Redesigning an antibody Fv against a PTS sugar transporter

A tryptophan on a helix is the landmark of this site on a PTS sugar transporter from Bacillales. The same helical stretch presents a histidine and several charged side chains, and a loop follows it. The target sequence, which may be just one domain of the protein, is: MVLNKSLAKVVVEINETANKFQSSIVIKTDDKTIDAKSILGLTYTVLNSQSFQVEIHGEDEEGAKRAMSHVFWKNNLPIELV

The starting binder is an antibody Fv: VH: DVQLQESGPSLVKPSQTLSLTCSVTGDTRRVFRNSWIRKFPGNRLEYMGYVSLSGSTTYNPSLKSRISITRDTSKNQYYLDLNSVTTEDTATYYCANQFLQYWGQGTLVTVSA VL: DIVLTQSPATLSVTPGNSVSLSCRASQSVEGYLHWYQQKSHESPRLLIKFAKTLESGIPSRFSGSGSGTDFTLSINSVETEDFGMYFCQQDFDDPLTFGGGTKLEIK

Backbone model:
């Protein structure tokens, strides 16, 4: 399967954003729980899901919540912070 | 689709506390931060602050000692308290989501003796 | 605080003509710059997010450009419903701030 260039950019942007923070950043979908700092898991999740629950914990969690909310919003992906 | 609506008194006396409620209906999951913004006479907008679902707050430093934003997640209601108001606090007050994408209709609050 | 300076303060235009509204930030906000329209007696309406991305339901005659400190909102072939106030807003850093607005009025 040829990965869409636009989709690959979205996955990379989310992953790069997540890796800026010390906080734990976990994305839950209907059938998967993955670490946003893992590019492989993130690729699968973005390809196969239309809803995302994001759980963020750590010393820098407020900044991480803002950045993750922004990157999802920028890419027209729904997000629910839990 | 989500709807936000402000409610509260339209007239408040100087030195009192201005108290407003934001009620959120529809797809309430789209509001994970409740933001407050006010518009002064003369069309100047000021971001006041937010409260998150966890109760975490961030306030504009210009209001830091006077502002409190709280929530009751079971009612999908959010509350703005602004203490020790003066006539300079006369403005239209809006609530909005975290992205300032969905706004309430606004409520004019006049601070006058 | 990041100051957003909008110019001009008032812009008079005949319907059918095109206009550009400027927003300049006191420091880089990267792409975290959003544009709003507010008509009389209405709440602000998001037009453009992240400098360039048109919000769903907004007519294609609206477009945005810029990054860093200099941003432009363009309206191609202004229609009568476009008159009102336009604000830029940054959410790069706290506190979130708005520009002073540009009033678009009929010439």
């Amino acid at each position: 399967m040829v990965l869409n260039k636009s989709l690959a950019k979205v996955v990379v942007e989310i992953n790069e954003t997540a890796n800026k923070f010390q906080s734990s950043i976990v994305i839950k979908t209907d059938d998967k729980t993955i670490d946003a700092k893992s590019i492989l898991g993130l690729t699968y999740t973005v390809l196969n899901s239309q809803s995302f629950q994001v759980e963020i914990h750590g010393e820098d969690e407020e900044g991480a919540k803002r950045a993750m909310s922004h990157v999802f919003w920028k890419n027209n992906l729904p997000i629910e912070l839990v | 689709d989500v709807q936000l609506q402000e409610s509260g008194p339209s007239l408040v006396k100087p030195s009192q506390t201005l108290s407003l409620t934001c009620s959120v209906t529809g797809d309430t999951r789209r509001v994970f931060r409740n933001s407050w913004i006010r518009k002064f006479p003369g069309n100047r907008l000021e971001y006041m602050g937010y409260v998150s679902l966890s109760g975490s707050t961030t306030y504009n430093p210009s209001l830091k000692s006077r502002i409190s934003i709280t929530r009751d997640t079971s009612k999908n209601q959010y509350y703005l308290d602004l203490n020790s108001v003066t006539t300079e606090d006369t403005a239209t007050y809006y609530c909005a989501n975290q992205f300032l994408q969905y706004w309430g209709q606004g409520t004019l609050v006049t601070v006058s003796a | 605080d990041i100051v957003l300076t909008q110019s001009p303060a008032t812009l008079s235009v005949t319907p059918g003509n095109s206009v550009s509204l400027s927003c300049r930030a006191s420091q880089s906000v990267e792409g975290y710059l959003h544009w709003y329209q507010q008509k009389s007696h209405e709440s602000p309406r998001l037009l453009i997010k992240f400098a360039k991305t048109l919000e769903s339901g907004i007519p294609s005659r609206f477009s945005g450009s810029g990054s860093g400190t200099d941003f432009t909102l363009s309206i191609n072939s202004v229609e009568t419903e476009d008159f009102g106030m336009y604000f830029c807003q940054q959410d790069f850093d706290d506190p979130l701030t708005f520009g002073g607005g540009t009033k678009l009025e009929i010439k």

All structures and binding outcomes here are computational predictions, not measurements. Numbering runs sequentially along each chain rather than by an antibody scheme. Binder residues are marked heavy or light, and unmarked residues belong to the target. Each mutant is made from the best design so far, called the template, and is compared with it.

In the starting model, the target's W73 lies among heavy F99 and light H34, L46, K49 and F50. Its neighbor on the helix, H70, meets light Y32, F50 and D91. Salt bridges join light D94 to R66 and heavy R33 to E62, while heavy R29 and F32 reach the loop at E80 and L81.

The first mutant is light T53I, in CDR-L2, where the threonine has no lasting contact with the target. The change is favored by the calculation. The isoleucine rests against K74. A lysine has a long hydrocarbon stem beneath its charged tip, and covering that stem with a nonpolar side chain probably accounts for the gain. This mutant becomes the template.

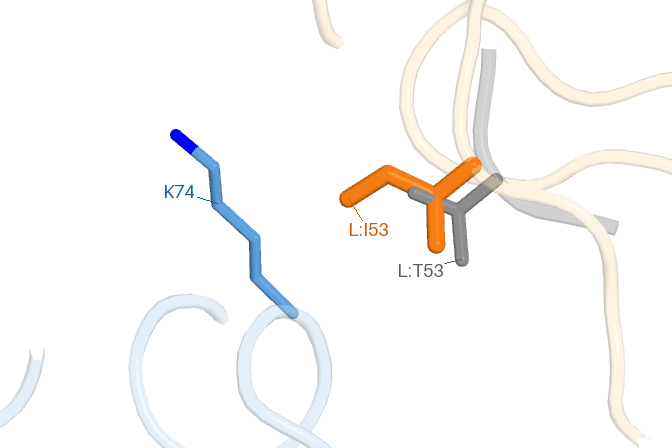
Light T53I beside the target's K74, with the old side chain gray, the new one orange and target residues blue, as in all the close-ups. Throughout, dashed lines are the polar contacts of just the one model drawn; some don't hold up in repeat predictions, and the text doesn't count them.

Heavy R29Y + light D94V replaces a CDR-H1 arginine that lies along E80 and the CDR-L3 aspartate that pairs with R66. The pair is computed to be unfavorable. The tyrosine only grazes E80 and the valine only grazes R66, although light F92 gains a backbone hydrogen bond to R66. Each change removes a charge complementary to its target partner, so either could be responsible. The template is kept.

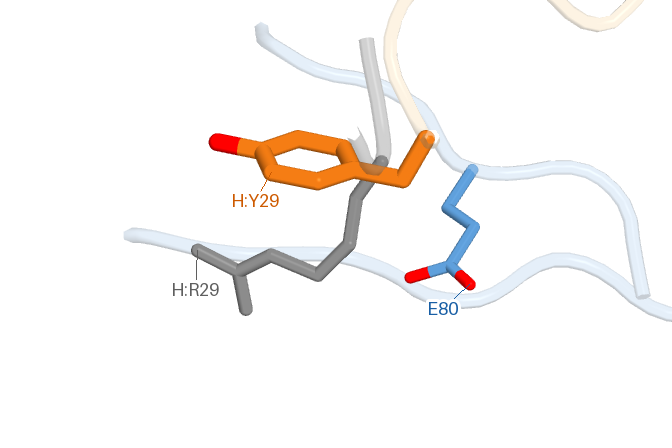
Heavy R29Y with the target's E80.

In heavy S56R + light H34N, the CDR-H2 serine is just within reach of E62, and the CDR-L1 histidine sits against W73. The calculation strongly disfavors this mutant, which is dropped. No reliable binding arrangement emerges, so there are no new contacts to read. Losing a ring beside the tryptophan is a plausible cause, but the bulky arginine may also contribute.

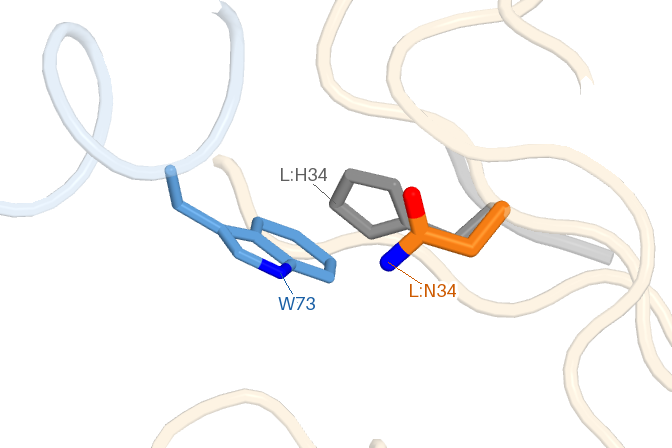
Light H34N with the target's W73.

Light K49V + F50Q + L96E alters a framework lysine that leans on W73 and hydrogen-bonds to its backbone and to N76. It also replaces the CDR-L2 phenylalanine that touches H70, W73 and K74, and a CDR-L3 leucine that brushes R66. The combination is computed to be highly unfavorable, and the Fv cannot be placed on the target with any certainty. Valine cannot make the lysine's side-chain hydrogen bonds and glutamine lacks a broad aromatic face, either of which could explain the result. None of these changes is retained.

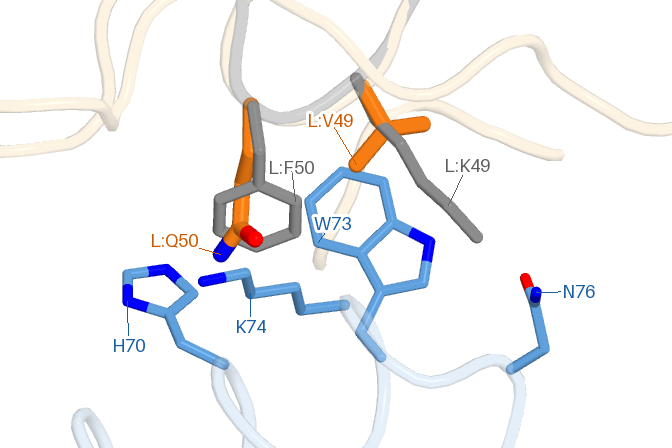
Light F50Q and K49V, laid onto the template's pose, with the target's H70, W73, K74 and N76.

Heavy F32V + Q101V shortens the CDR-H1 phenylalanine that spans S69 and L81, along with a CDR-H3 glutamine that rests on W73. This mutant is heavily disfavored by the calculation and is set aside. Heavy V101 still meets W73, whereas heavy V32 has lost hold of the target. That points to the missing phenylalanine, whose reach a valine cannot match, though the two changes are not tested apart.

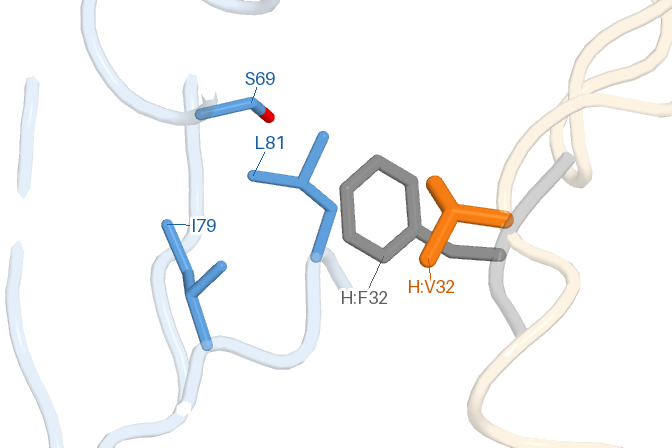
Heavy F32V with the target's S69, I79 and L81.

Light I53D puts a negative charge in place of the isoleucine lying against K74. The computed effect is very unfavorable. The aspartate makes only glancing contact with the lysine and forms no salt bridge, and light K49 loses its hydrogen bond to the W73 backbone. Taken with the threonine and isoleucine, this suggests that the position suits a nonpolar side chain. A nearby opposite charge is of little use if the geometry does not let the two pair. Isoleucine stays.

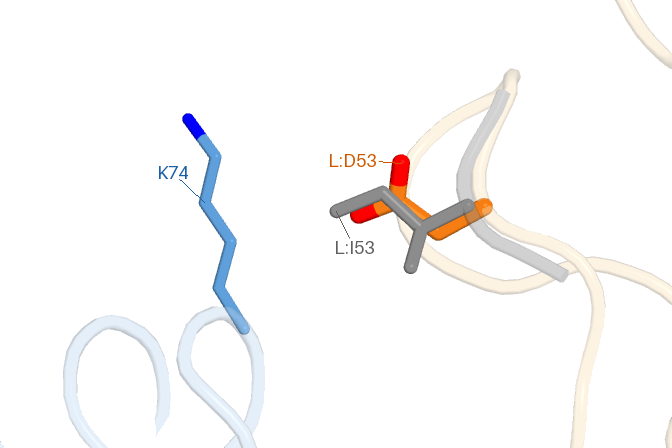
Light I53D with the target's K74.

The next mutant is heavy R30K + light D91G + light D94E. The CDR-H1 arginine has no regular partner on the target. In CDR-L3, light D91 hydrogen-bonds to H70 and makes a backbone hydrogen bond with R66, while light D94 forms its salt bridge to R66. The calculation disfavors the set by a wide margin. None of the new residues keeps a stable contact, not even the glutamate, which preserves the charge. The loss of CDR-L3's grip on the helix is the likely cause, and the template stands.

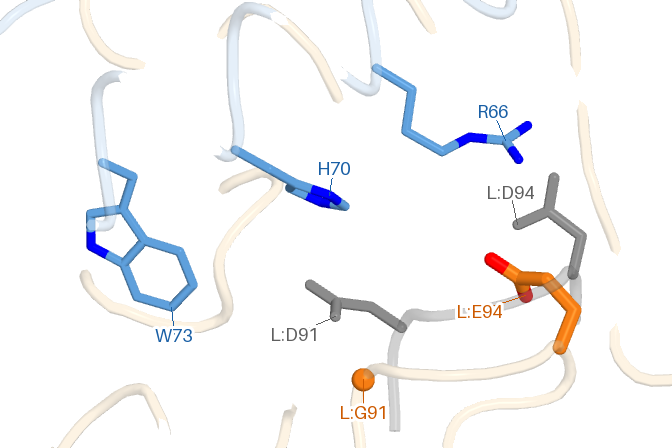
Light D91G and D94E with the target's R66, H70 and W73.

Light Y32H exchanges the CDR-L1 tyrosine that lies against H70 for a smaller ring. The change is computed to be roughly neutral. The histidine keeps that contact and adds a hydrogen bond to H70, but heavy R29 parts from E80 and heavy F32 from S69. The local gain may be offset by these distant losses. With no clear advantage to the histidine, tyrosine is retained.

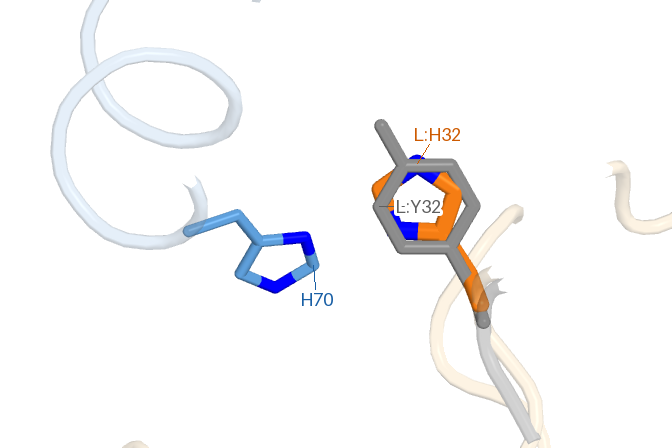
Light Y32H with the target's H70.

Light D91W places the largest side chain where the aspartate bonds to H70 and R66. It is strongly disfavored by the calculation, and the model no longer settles on a dependable complex. Because this is a single change, the effect belongs to light position 91. An indole probably crowds the space by the helix, and it cannot accept a hydrogen bond as a carboxylate does. The aspartate remains.

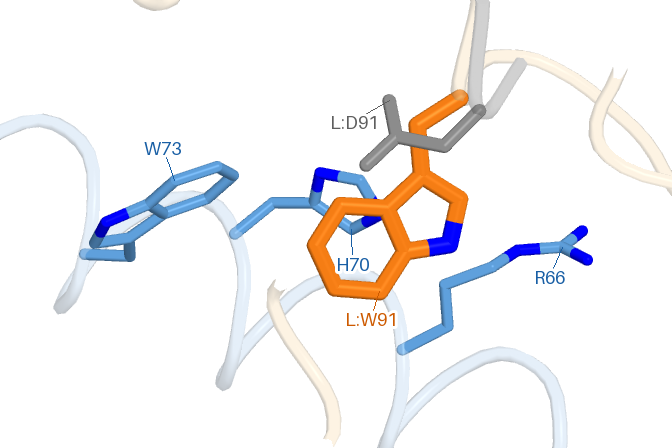
Light D91W with the target's R66, H70 and W73.

Light D91S + F92Y gives the same aspartate a small polar replacement and adds a hydroxyl to the adjacent phenylalanine, which only skims R66. This pair is computed to be markedly unfavorable and is discarded. Again the binding arrangement is unresolved. The tyrosine may play a part, but alongside the glycine mutant the result suggests that light position 91 needs more than a side chain small enough to fit.

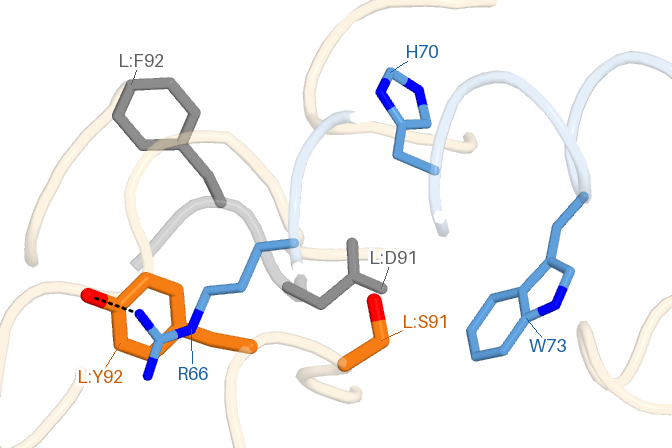
Light D91S and F92Y with the target's R66, H70 and W73.

Light F50D + D91T removes the ring that touches H70, W73 and K74, together with the aspartate bonded to H70 and R66. The calculation disfavors the mutant. Light D50 forms a salt bridge with K74, and light T91 both touches H70 and hydrogen-bonds to it, but the Fv shifts on the target. Heavy F32 leaves S69 and L81 for P78, heavy R29 leaves E80, and light Y32 and the light F92 backbone pick up R66. The new contacts apparently fail to repay those given up, so the template is unchanged.

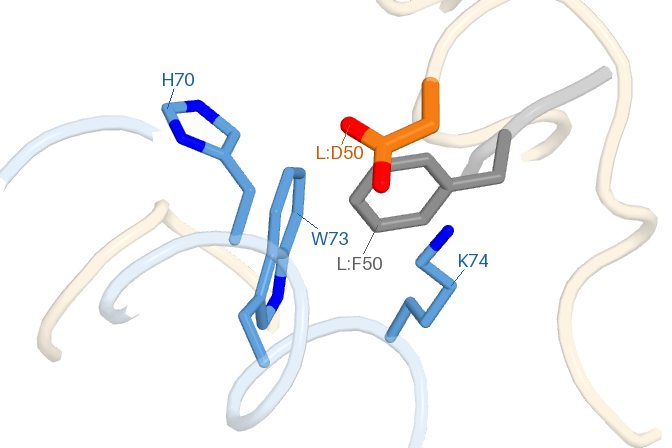
Light F50D with the target's H70, W73 and K74.

Heavy R30S + light P95L changes positions in CDR-H1 and CDR-L3, neither of which consistently touches the target. The pair is computed to be favorable. The serine just reaches I79, and the leucine stays clear of the target. Light F92 and D93 gain backbone hydrogen bonds to R66, while light L46 loses contact with W73. Replacing proline, which restricts the backbone, may let CDR-L3 settle around the arginine, although the serine's share is unknown. Both changes enter the template.

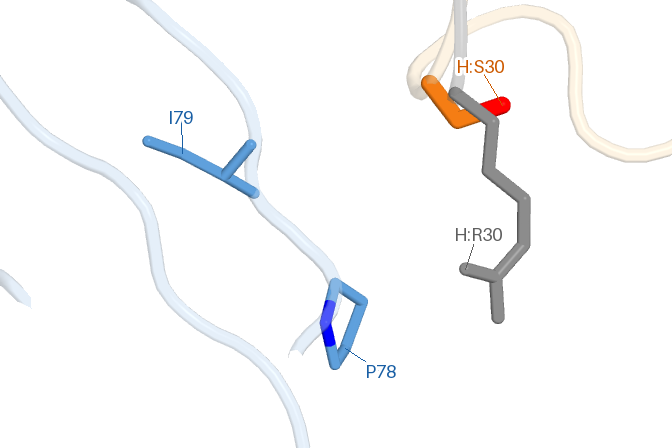
Heavy R30S with the target's P78 and I79.

In heavy R29K + light G31D, the arginine lies along E80 and, in the current template, forms a salt bridge with it. The CDR-L1 glycine has no persistent contact. This mutant is favored by the calculation. The lysine stays against E80 without the salt bridge, and the aspartate makes a new one with K74. That pairing is the likelier source of the gain, since it engages the charge of K74 while leaving light F50 and I53 in place. The two changes are carried forward together.

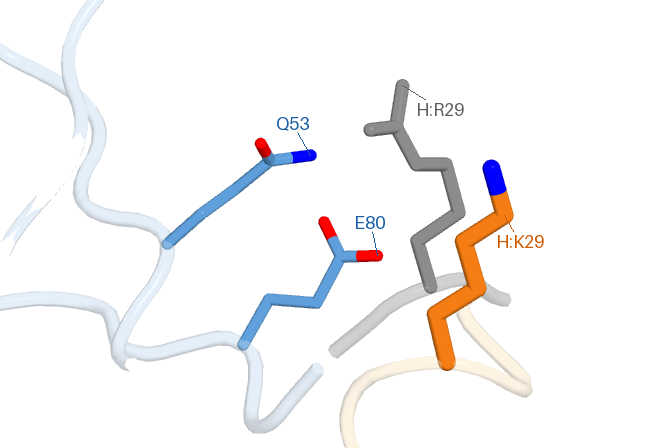
Heavy R29K with the target's Q53 and E80.

Heavy R33E + light K52N reverses the charge of a CDR-H1 arginine that now sits against the like-charged R66, and replaces a CDR-L2 lysine that makes no steady contact. The calculation finds little difference. Neither new residue engages the target. Relief from repulsion may be balanced by the lost contact, with no salt bridge to tip the scale. The template stays as it is.

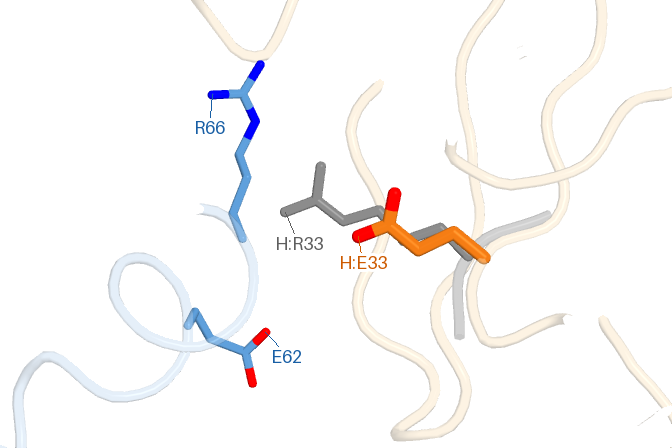
Heavy R33E with the target's E62 and R66.

Heavy S56Y + T58V + Q98N changes the CDR-H2 serine at the fringe of E62, plus a CDR-H2 threonine and a CDR-H3 glutamine that do not hold the target. The computed effect is favorable, and all three are adopted. The tyrosine lies against E62, while the valine and asparagine remain out of contact. A ring that covers the glutamate's side chain is the simplest explanation, though indirect effects of the other changes cannot be excluded.

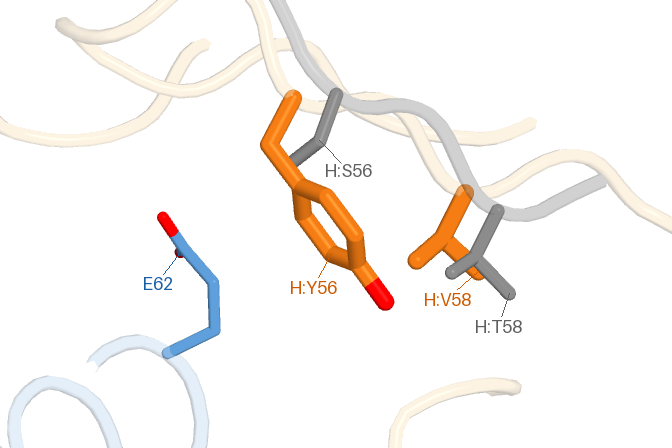
Heavy S56Y and T58V with the target's E62.

This mutant is the best design overall, and the calculation strongly favors it over the starting Fv, with a confidently predicted interface. It carries heavy R29K + R30S + S56Y + T58V + Q98N and light G31D + T53I + P95L. Its sequence is: VH: DVQLQESGPSLVKPSQTLSLTCSVTGDTKSVFRNSWIRKFPGNRLEYMGYVSLSGYTVYNPSLKSRISITRDTSKNQYYLDLNSVTTEDTATYYCANNFLQYWGQGTLVTVSA VL: DIVLTQSPATLSVTPGNSVSLSCRASQSVEDYLHWYQQKSHESPRLLIKFAKILESGIPSRFSGSGSGTDFTLSINSVETEDFGMYFCQQDFDDLLTFGGGTKLEIK

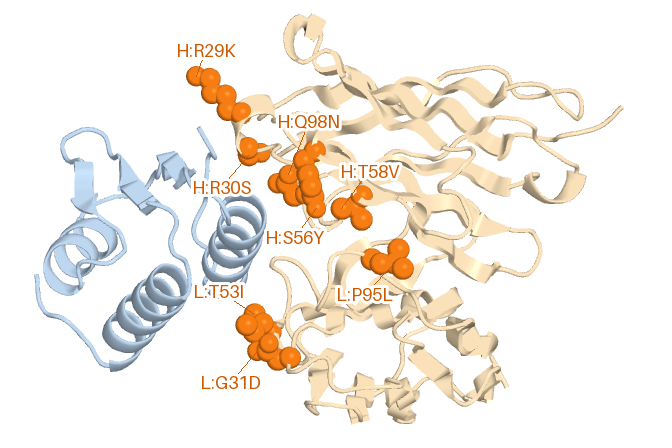
The whole final complex, with the target pale blue, the binder pale orange and the side chains that differ from the start shown as orange spheres.

The predictions favor a binder that encloses the target's H70 and W73 with rings, here heavy F99 and light H34 and F50, with either tyrosine or histidine at light 32. Light K49 adds hydrogen bonds beside the tryptophan, and heavy F32 supplies the reach to cover S69 and L81. R66 is best met by the CDR-L3 backbone and by aspartates at light 91 and 94, the former also bonding to H70. K74 suits a nonpolar side chain at light 53 and, apparently, an aspartate at light 31. At the edges, the favored design sets a tyrosine at heavy 56 against E62 and a lysine at heavy 29 against E80.

The clearest things to avoid are a charged aspartate at light 53 and a bulky ring at light 91. Mutants that replace light H34, light F50 or heavy F32 with smaller side chains are also disfavored, though always in combination with other changes. The predicted gains come from adding contacts around the rim while leaving the aromatic center and its hydrogen bonds intact.